Client: The target is the chemotaxis protein CheW from Ramlibacter: MTESDLLATMDDAPPDAADGSAPFTAPARLLEYRRGGFVAFAPHTTMALLEEPPVTPVPGAPYYCVGLIPWQDGHVPLLDLNTLLQACPPSEPAPLGHALVLAWQAAPGAPLEYGAVCARSLVQMIEVSDGQACDLPSDSDLWPWIAIACFEHGGRAVPVVDTARLFAELRR

The starting antibody Fv, numbered sequentially along each chain, is: VH: DVQLQESGPSLVKPSQTLSLTCSVTGDFLLFPSPSWIRKFPGNRLEYMGYVALNGKEHYNPSLKSRISITRDTSKNQYYLDLNSVTTEDTATYYCANFSRIYWGQGTLVTVSA VL: DIVLTQSPATLSVTPGNSVSLSCRASQSVYDYLHWYQQKSHESPRLLIKYADESMSGIPSRFSGSGSGTDFTLSINSVETEDFGMYFCQQSGSSPLTFGGGTKLEIK

Structure prediction before any mutation:
Amino acid sequence: MTESDLLATMDDAPPDAADGSAPFTAPARLLEYRRGGFVAFAPHTTMALLEEPPVTPVPGAPYYCVGLIPWQDGHVPLLDLNTLLQACPPSEPAPLGHALVLAWQAAPGAPLEYGAVCARSLVQMIEVSDGQACDLPSDSDLWPWIAIACFEHGGRAVPVVDTARLFAELRR
Amino acid sequence: DVQLQESGPSLVKPSQTLSLTCSVTGDFLLFPSPSWIRKFPGNRLEYMGYVALNGKEHYNPSLKSRISITRDTSKNQYYLDLNSVTTEDTATYYCANFSRIYWGQGTLVTVSA
Amino acid sequence: DIVLTQSPATLSVTPGNSVSLSCRASQSVYDYLHWYQQKSHESPRLLIKYADESMSGIPSRFSGSGSGTDFTLSINSVETEDFGMYFCQQSGSSPLTFGGGTKLEIK
Repeated sequence: MTESDLLATMDDAPPDAADGSAPFTAPARLLEYRRGGFVAFAPHTTMALLEEPPVTPVPGAPYYCVGLIPWQDGHVPLLDLNTLLQACPPSEPAPLGHALVLAWQAAPGAPLEYGAVCARSLVQMIEVSDGQACDLPSDSDLWPWIAIACFEHGGRAVPVVDTARLFAELRR
Repeated sequence: DVQLQESGPSLVKPSQTLSLTCSVTGDFLLFPSPSWIRKFPGNRLEYMGYVALNGKEHYNPSLKSRISITRDTSKNQYYLDLNSVTTEDTATYYCANFSRIYWGQGTLVTVSA
Repeated sequence: DIVLTQSPATLSVTPGNSVSLSCRASQSVYDYLHWYQQKSHESPRLLIKYADESMSGIPSRFSGSGSGTDFTLSINSVETEDFGMYFCQQSGSSPLTFGGGTKLEIK
């Protein structure tokens, strides 16, 4: 991933018009997925933060799927990113917490679909510039599968998660 | 829980290929190969590598093209081949899951003429 | 490669006393620093992940701290079962690397 691509993945405004006198920034929605670990989503994909929603477990779901949660007139899958990234079933149940509802599309022009991820704390909006771009961390080989960019924030590497990549496995 | 076990020969002659098998059982079915890690005499640990879900090889550069990790998913077995070994490859070889929470018991491989 | 320097190489302690083990990285690894214990004839055991997050089942006398380049594993009131090797390991950059270890032994 390149520094110029970071703003393109997060930016609601075009970054290629930068005049060079001040760095372009773009907003990013920051989510704590593990104690002290953060990921980011493009703000336009973030729909709602649900506090301690009721969860219905689904037999046979992927090991990182906590279950289904109600949202609007239906249900959406709730994923635990920390469990996903550790690549093994958890030894203890995930603590009850918040759920961030995210929009995704299977392809450009496809209908919007929805899913959710566990959030350990309130979800923040931050501003990110191309100068913050960094490499994906090496703690999980799944980062290249689900992330499209990474930036440094608060002394941490923050992968930017692509909701389509994240949720596409559940459709199969 | 995941359980891992290394198997293979305990003695290999110099210039031959060291071949080990990691057998995986338990709840873990979807993740890349276990990582291979070795401990030399004198307690130095070296991360050797793994193979990602998409087949991409992630090897320690110090092992260059000598290392190959492959798998047989029908058997939940993962294979380490280390070519052209020398006495400096004498070590205890471990496989561990990617997050390194679960480790095999280790197998000592001695490279000696 | 990121070099992890552990100090001291050997730490002699009387059970009941507390110790701190140091791990210094040659460049920032953010919080991607993990601690392992390895007793004689056993496999490594993950104690602390991400600098300060204790694994399930690890006694509360173990704690981790630090970020960036300087990290510490603390053992309060060392017990006889704690003697053995301690390794730090980073996952902030490829290749994954281990420190040289600290041997904790009875004084």

Consultant: All the structures and binding outcomes we discuss come from a prediction model, not from measurements.

Client: What happens with isoleucine in place of light Ser93?

Consultant: Predicted affinity decreases sharply. This CDR-L3 serine only grazes target Ser138, yet with isoleucine the model cannot place the antibody reliably. A branched, nonpolar side chain may fit poorly beside that polar loop. The starting design remains our reference.

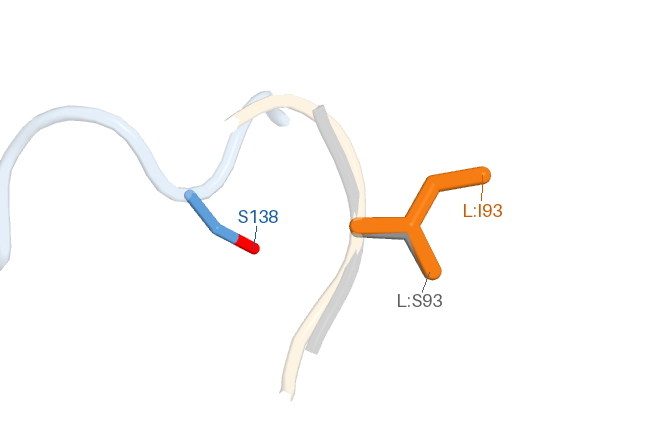
Isoleucine (orange) in place of light Ser93 (gray), with target Ser138 (blue). These views use one predicted model apiece and draw its polar contacts as dashes; a bond that most other predictions lack is treated as absent in the text.

Client: And serine in place of heavy Tyr50?

Consultant: Predicted affinity increases greatly, and this variant becomes the reference. In CDR-H2, tyrosine rests against target Asp141, whereas serine hydrogen-bonds to it. The smaller residue may give the aspartate more room. Elsewhere, heavy His58 meets target Pro144, and a hydrogen bond to target Ser138 passes from light Ser94 to light Ser91.

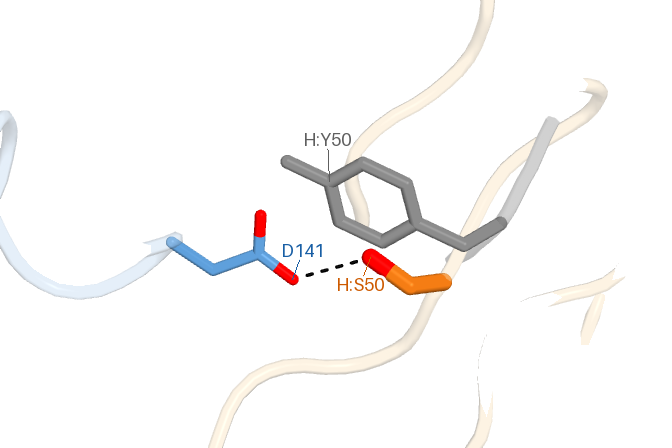
Serine in place of heavy Tyr50, with target Asp141.

Client: What about phenylalanine in place of heavy Pro32, lysine in place of light Tyr32 and arginine in place of light Ser91?

Consultant: That variant comes out far behind in the prediction, with no dependable binding arrangement. The proline has no consistent contact, but the tyrosine lies against target Pro137, Asp139 and Ala157, and the serine hydrogen-bonds to target Ser138. Long, charged side chains might disturb this close fit, though no single mutation can be blamed.

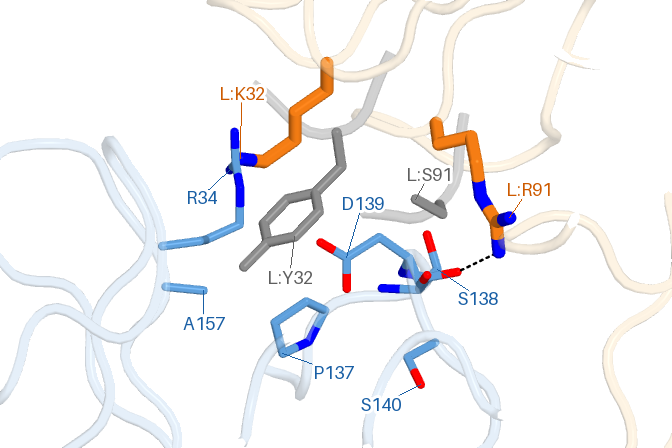
Arginine in place of light Ser91 and lysine in place of light Tyr32, with target Pro137, Ser138, Asp139 and Ala157.

Client: How does leucine in place of light Tyr50 fare?

Consultant: It is much less likely to bind, by the model. This CDR-L2 tyrosine sits against target Arg34 and Asp139 and hydrogen-bonds to target Gln86 and Asp139. Leucine has neither the ring nor the hydroxyl, which probably explains why no convincing complex emerges.

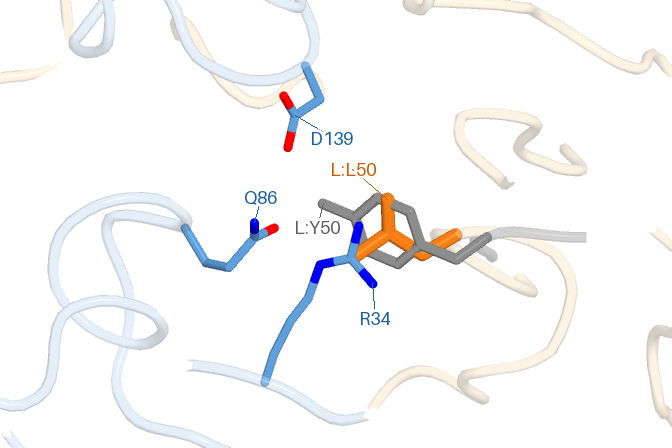
Leucine in place of light Tyr50, with target Arg34, Gln86 and Asp139.

Client: And asparagine in place of light Tyr32?

Consultant: This mutation is predicted to impair binding severely, leaving the antibody's position uncertain. Asparagine is presumably too small to cover target Pro137, Asp139 and Ala157 as the CDR-L1 ring does.

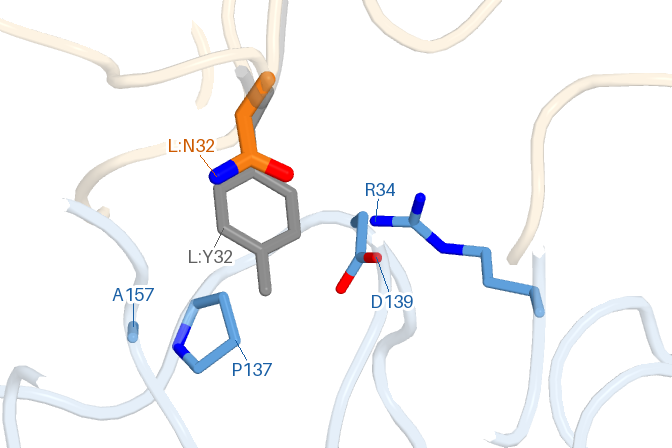
Asparagine in place of light Tyr32, with target Pro137, Asp139 and Ala157.

Client: Suppose we have tyrosine in place of heavy Asn54, asparagine in place of heavy Ser99 and valine in place of light Asp31?

Consultant: Predicted affinity is far lower, and the model settles on no clear complex. In the reference, Asn54 leans on target Trp145, Ser99 brushes target Gln86, and Asp31 forms salt bridges with target Arg34 and Arg156. Valine cannot pair with those charges, a plausible cost, but the other mutations may contribute.

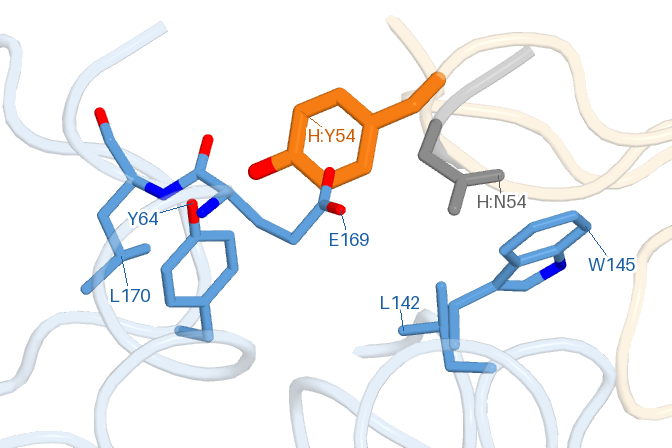
Tyrosine in place of heavy Asn54, overlaid on the reference pose, with target Trp145 and Glu169.

Client: What does isoleucine in place of heavy Ser99 do?

Consultant: Predicted affinity decreases steeply, with no trustworthy placement. This CDR-H3 serine's faint contact with target Gln86 hardly explains so large an effect; the loop may need a small residue here.

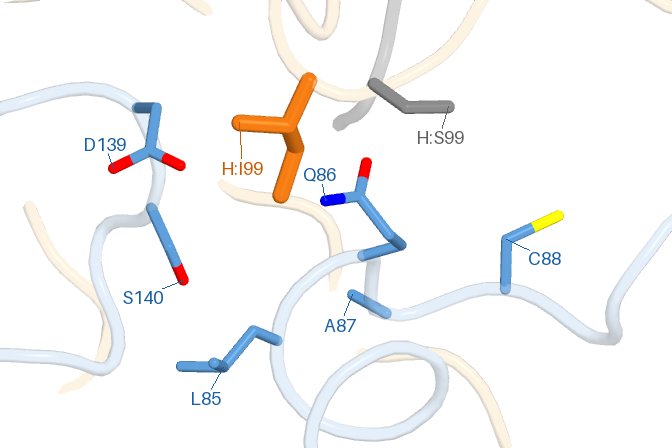
Isoleucine in place of heavy Ser99, with target Gln86 and its neighbours.

Client: And arginine in place of heavy Lys56?

Consultant: It comes out ahead in the prediction and joins heavy Ser50 in the reference. The CDR-H2 lysine has no lasting contact, while arginine just reaches target Pro144, and heavy Pro32 now rests on target Asp141. The benefit may be partly indirect.

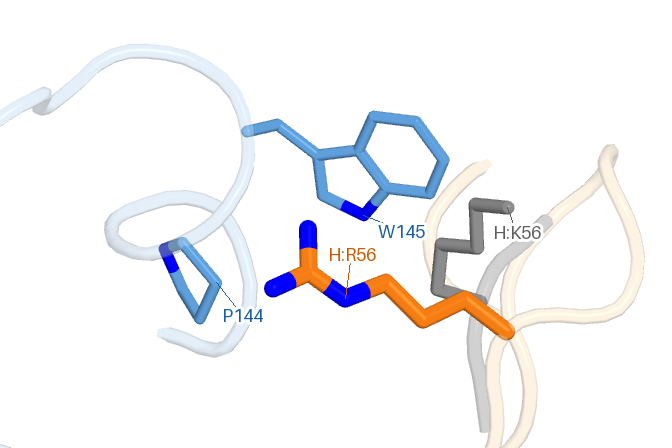
Arginine in place of heavy Lys56, overlaid in the new pose, with target Pro144 and Trp145.

Client: What about asparagine in place of Pro32, tyrosine in place of Ser50 and phenylalanine in place of Asn54, all heavy?

Consultant: By the model, this variant is far less likely to bind, and its orientation is unresolved. It alters the proline lying against target Asp141 and Leu142, the serine bonded to that aspartate, and the asparagine beside target Trp145. Crowding is possible, but the effects cannot be separated.

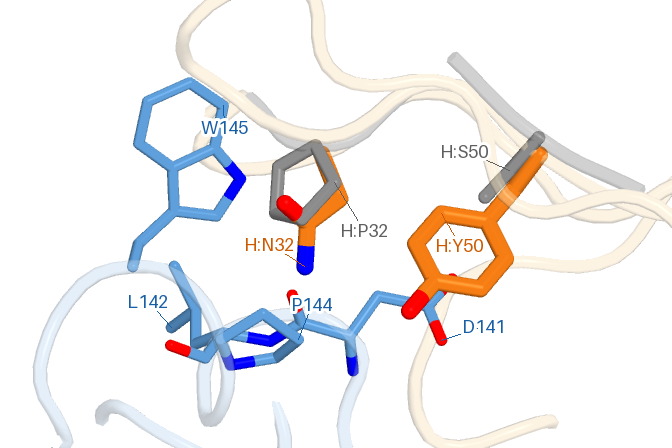
Asparagine in place of heavy Pro32 and tyrosine in place of heavy Ser50, overlaid on the reference pose, with target Asp141 and Leu142.

Client: And tyrosine in place of heavy Ser50 alone?

Consultant: Predicted affinity is much lower. Tyrosine also hydrogen-bonds to target Asp141, but the antibody shifts and heavy Phe98 loses its backbone hydrogen bond to that residue. This suggests serine's advantage lies in its size.

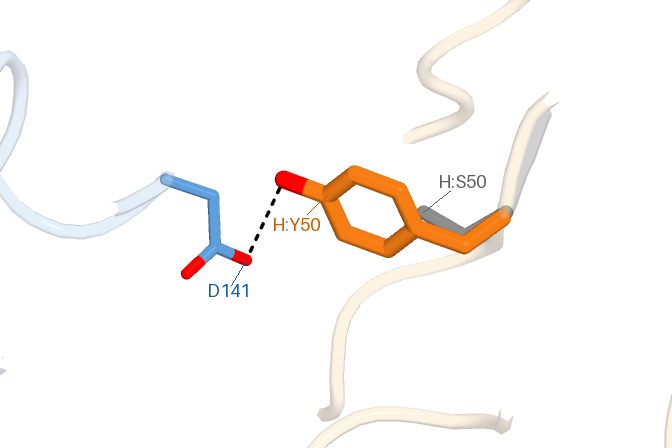
Tyrosine in place of heavy Ser50, overlaid in the new pose, with target Asp141.

Client: How about isoleucine in place of Leu30, phenylalanine in place of Asn54 and glycine in place of Phe98, all heavy?

Consultant: Predicted affinity is about unchanged, so the reference stays. Glycine gives up Phe98's contacts with target Leu85, Ala87, Asp141 and Leu142. As the antibody shifts, isoleucine gains target Tyr63, and position 54 trades target Trp145 for Glu169 and Leu170. Gains and losses may cancel.

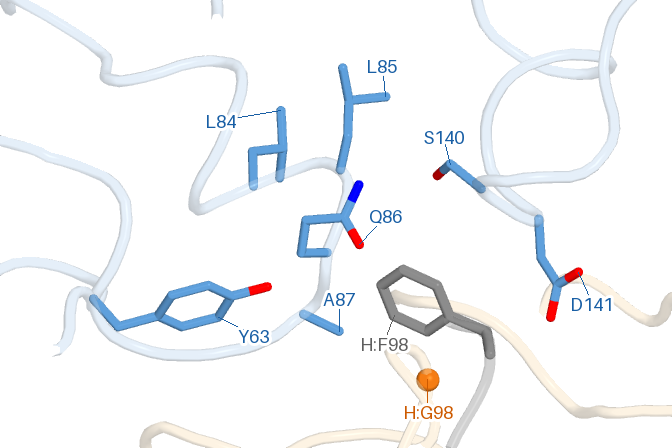
Glycine in place of heavy Phe98, with target Leu85, Gln86, Ala87 and Asp141.

Client: And threonine in place of heavy Asn54?

Consultant: It comes out far behind in the prediction. Both residues contact target Trp145, but heavy Pro32 loses target Asp141 and Leu142. Threonine's branching might distort CDR-H2, though the local contact offers no explanation.

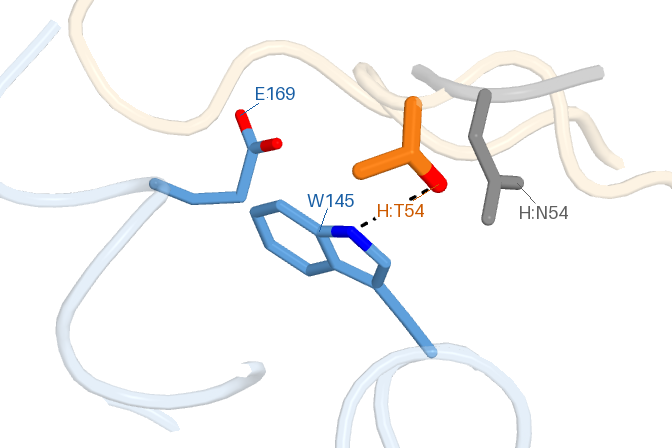
Threonine in place of heavy Asn54, overlaid in the new pose, with target Trp145 and Glu169.

Client: What about lysine in place of Leu29, asparagine in place of Ala52 and threonine in place of Glu57, all heavy?

Consultant: Together they are predicted to improve binding, and all enter the reference. Position 29 skims target Gly60 and Ala61 instead of Tyr63. Position 52 exchanges packing against target Trp145 for glancing contacts there and at Asp141 and Leu142, while 57 still has no steady partner. The gain may come from a shift that brings heavy Phe28 onto target Pro89 and heavy Leu30 onto target Tyr63, and lets heavy Asn54 hydrogen-bond to the backbone of target Glu169.

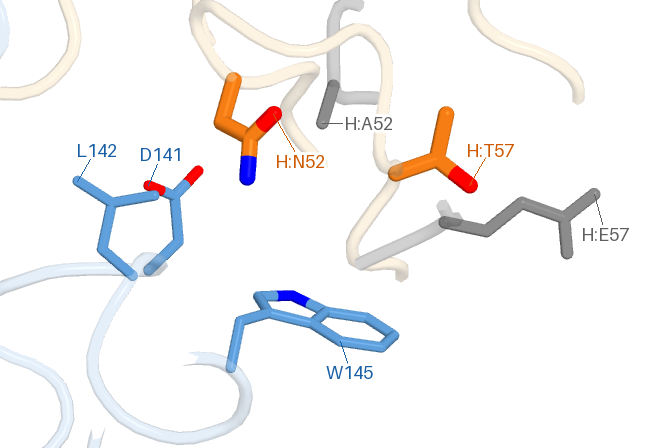
Asparagine in place of heavy Ala52 and threonine in place of heavy Glu57, overlaid in the new pose, with target Asp141, Leu142 and Trp145.

Client: And isoleucine in place of Leu30, asparagine in place of Pro32 and isoleucine in place of Leu53, all heavy?

Consultant: Predicted affinity decreases, so the reference stands. Position 30 keeps target Tyr63, and 32 makes only marginal contacts either way. Position 53 loses its faint touch on target Tyr63, Leu84 and Leu142, and neighbouring heavy Asn54 loses a backbone hydrogen bond to target Arg172. Those losses may matter, but no mutation is isolated.

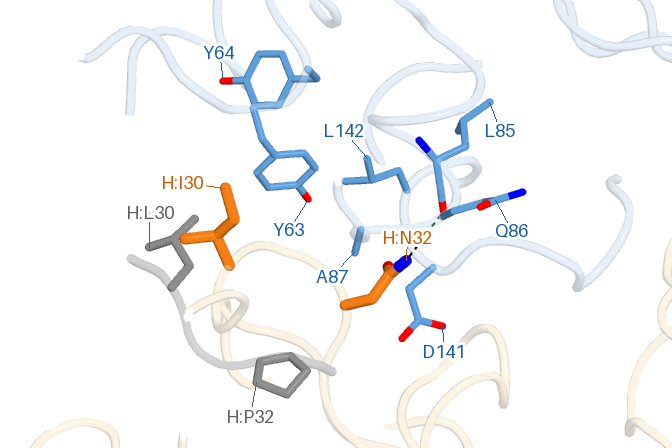
Isoleucine in place of heavy Leu30 and asparagine in place of heavy Pro32, overlaid in the new pose, with target Tyr63, Ala87, Asp141 and Leu142.

Client: Which design is best overall?

Consultant: The one carrying heavy Lys29, Ser50, Asn52, Arg56 and Thr57. Its predicted affinity is far higher than at the start, and its interface is confidently modelled: VH: DVQLQESGPSLVKPSQTLSLTCSVTGDFKLFPSPSWIRKFPGNRLEYMGSVNLNGRTHYNPSLKSRISITRDTSKNQYYLDLNSVTTEDTATYYCANFSRIYWGQGTLVTVSA VL: DIVLTQSPATLSVTPGNSVSLSCRASQSVYDYLHWYQQKSHESPRLLIKYADESMSGIPSRFSGSGSGTDFTLSINSVETEDFGMYFCQQSGSSPLTFGGGTKLEIK

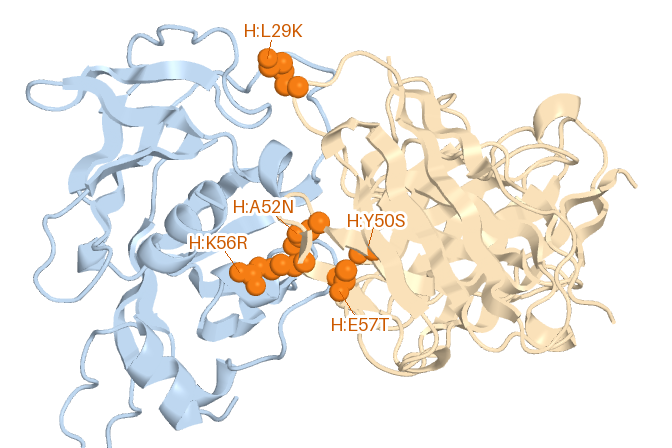
The final complex, with the target pale blue, the antibody pale orange and the mutated side chains as orange spheres.

Client: So what does this target want from a binder?

Consultant: On the light chain, the predictions favor tyrosines at 32 and 50, against target Pro137, Asp139 and Arg34, and serine at 93 beside target Ser138. Light Ser91, bonded to that loop's backbone, and light Asp31, paired with target Arg156, look worth keeping, though neither is changed alone.

On the heavy chain, they favor a small serine at 50 near target Asp141, asparagine at 54, and arginine at 56, which ends up against target Trp145 and salt-bridged to target Glu169. Heavy Lys29, Asn52 and Thr57 are supported only as a set. The predictions argue against removing those light-chain rings, and against isoleucine at light 93 or heavy 99, threonine at heavy 54 and a bulky tyrosine at heavy 50.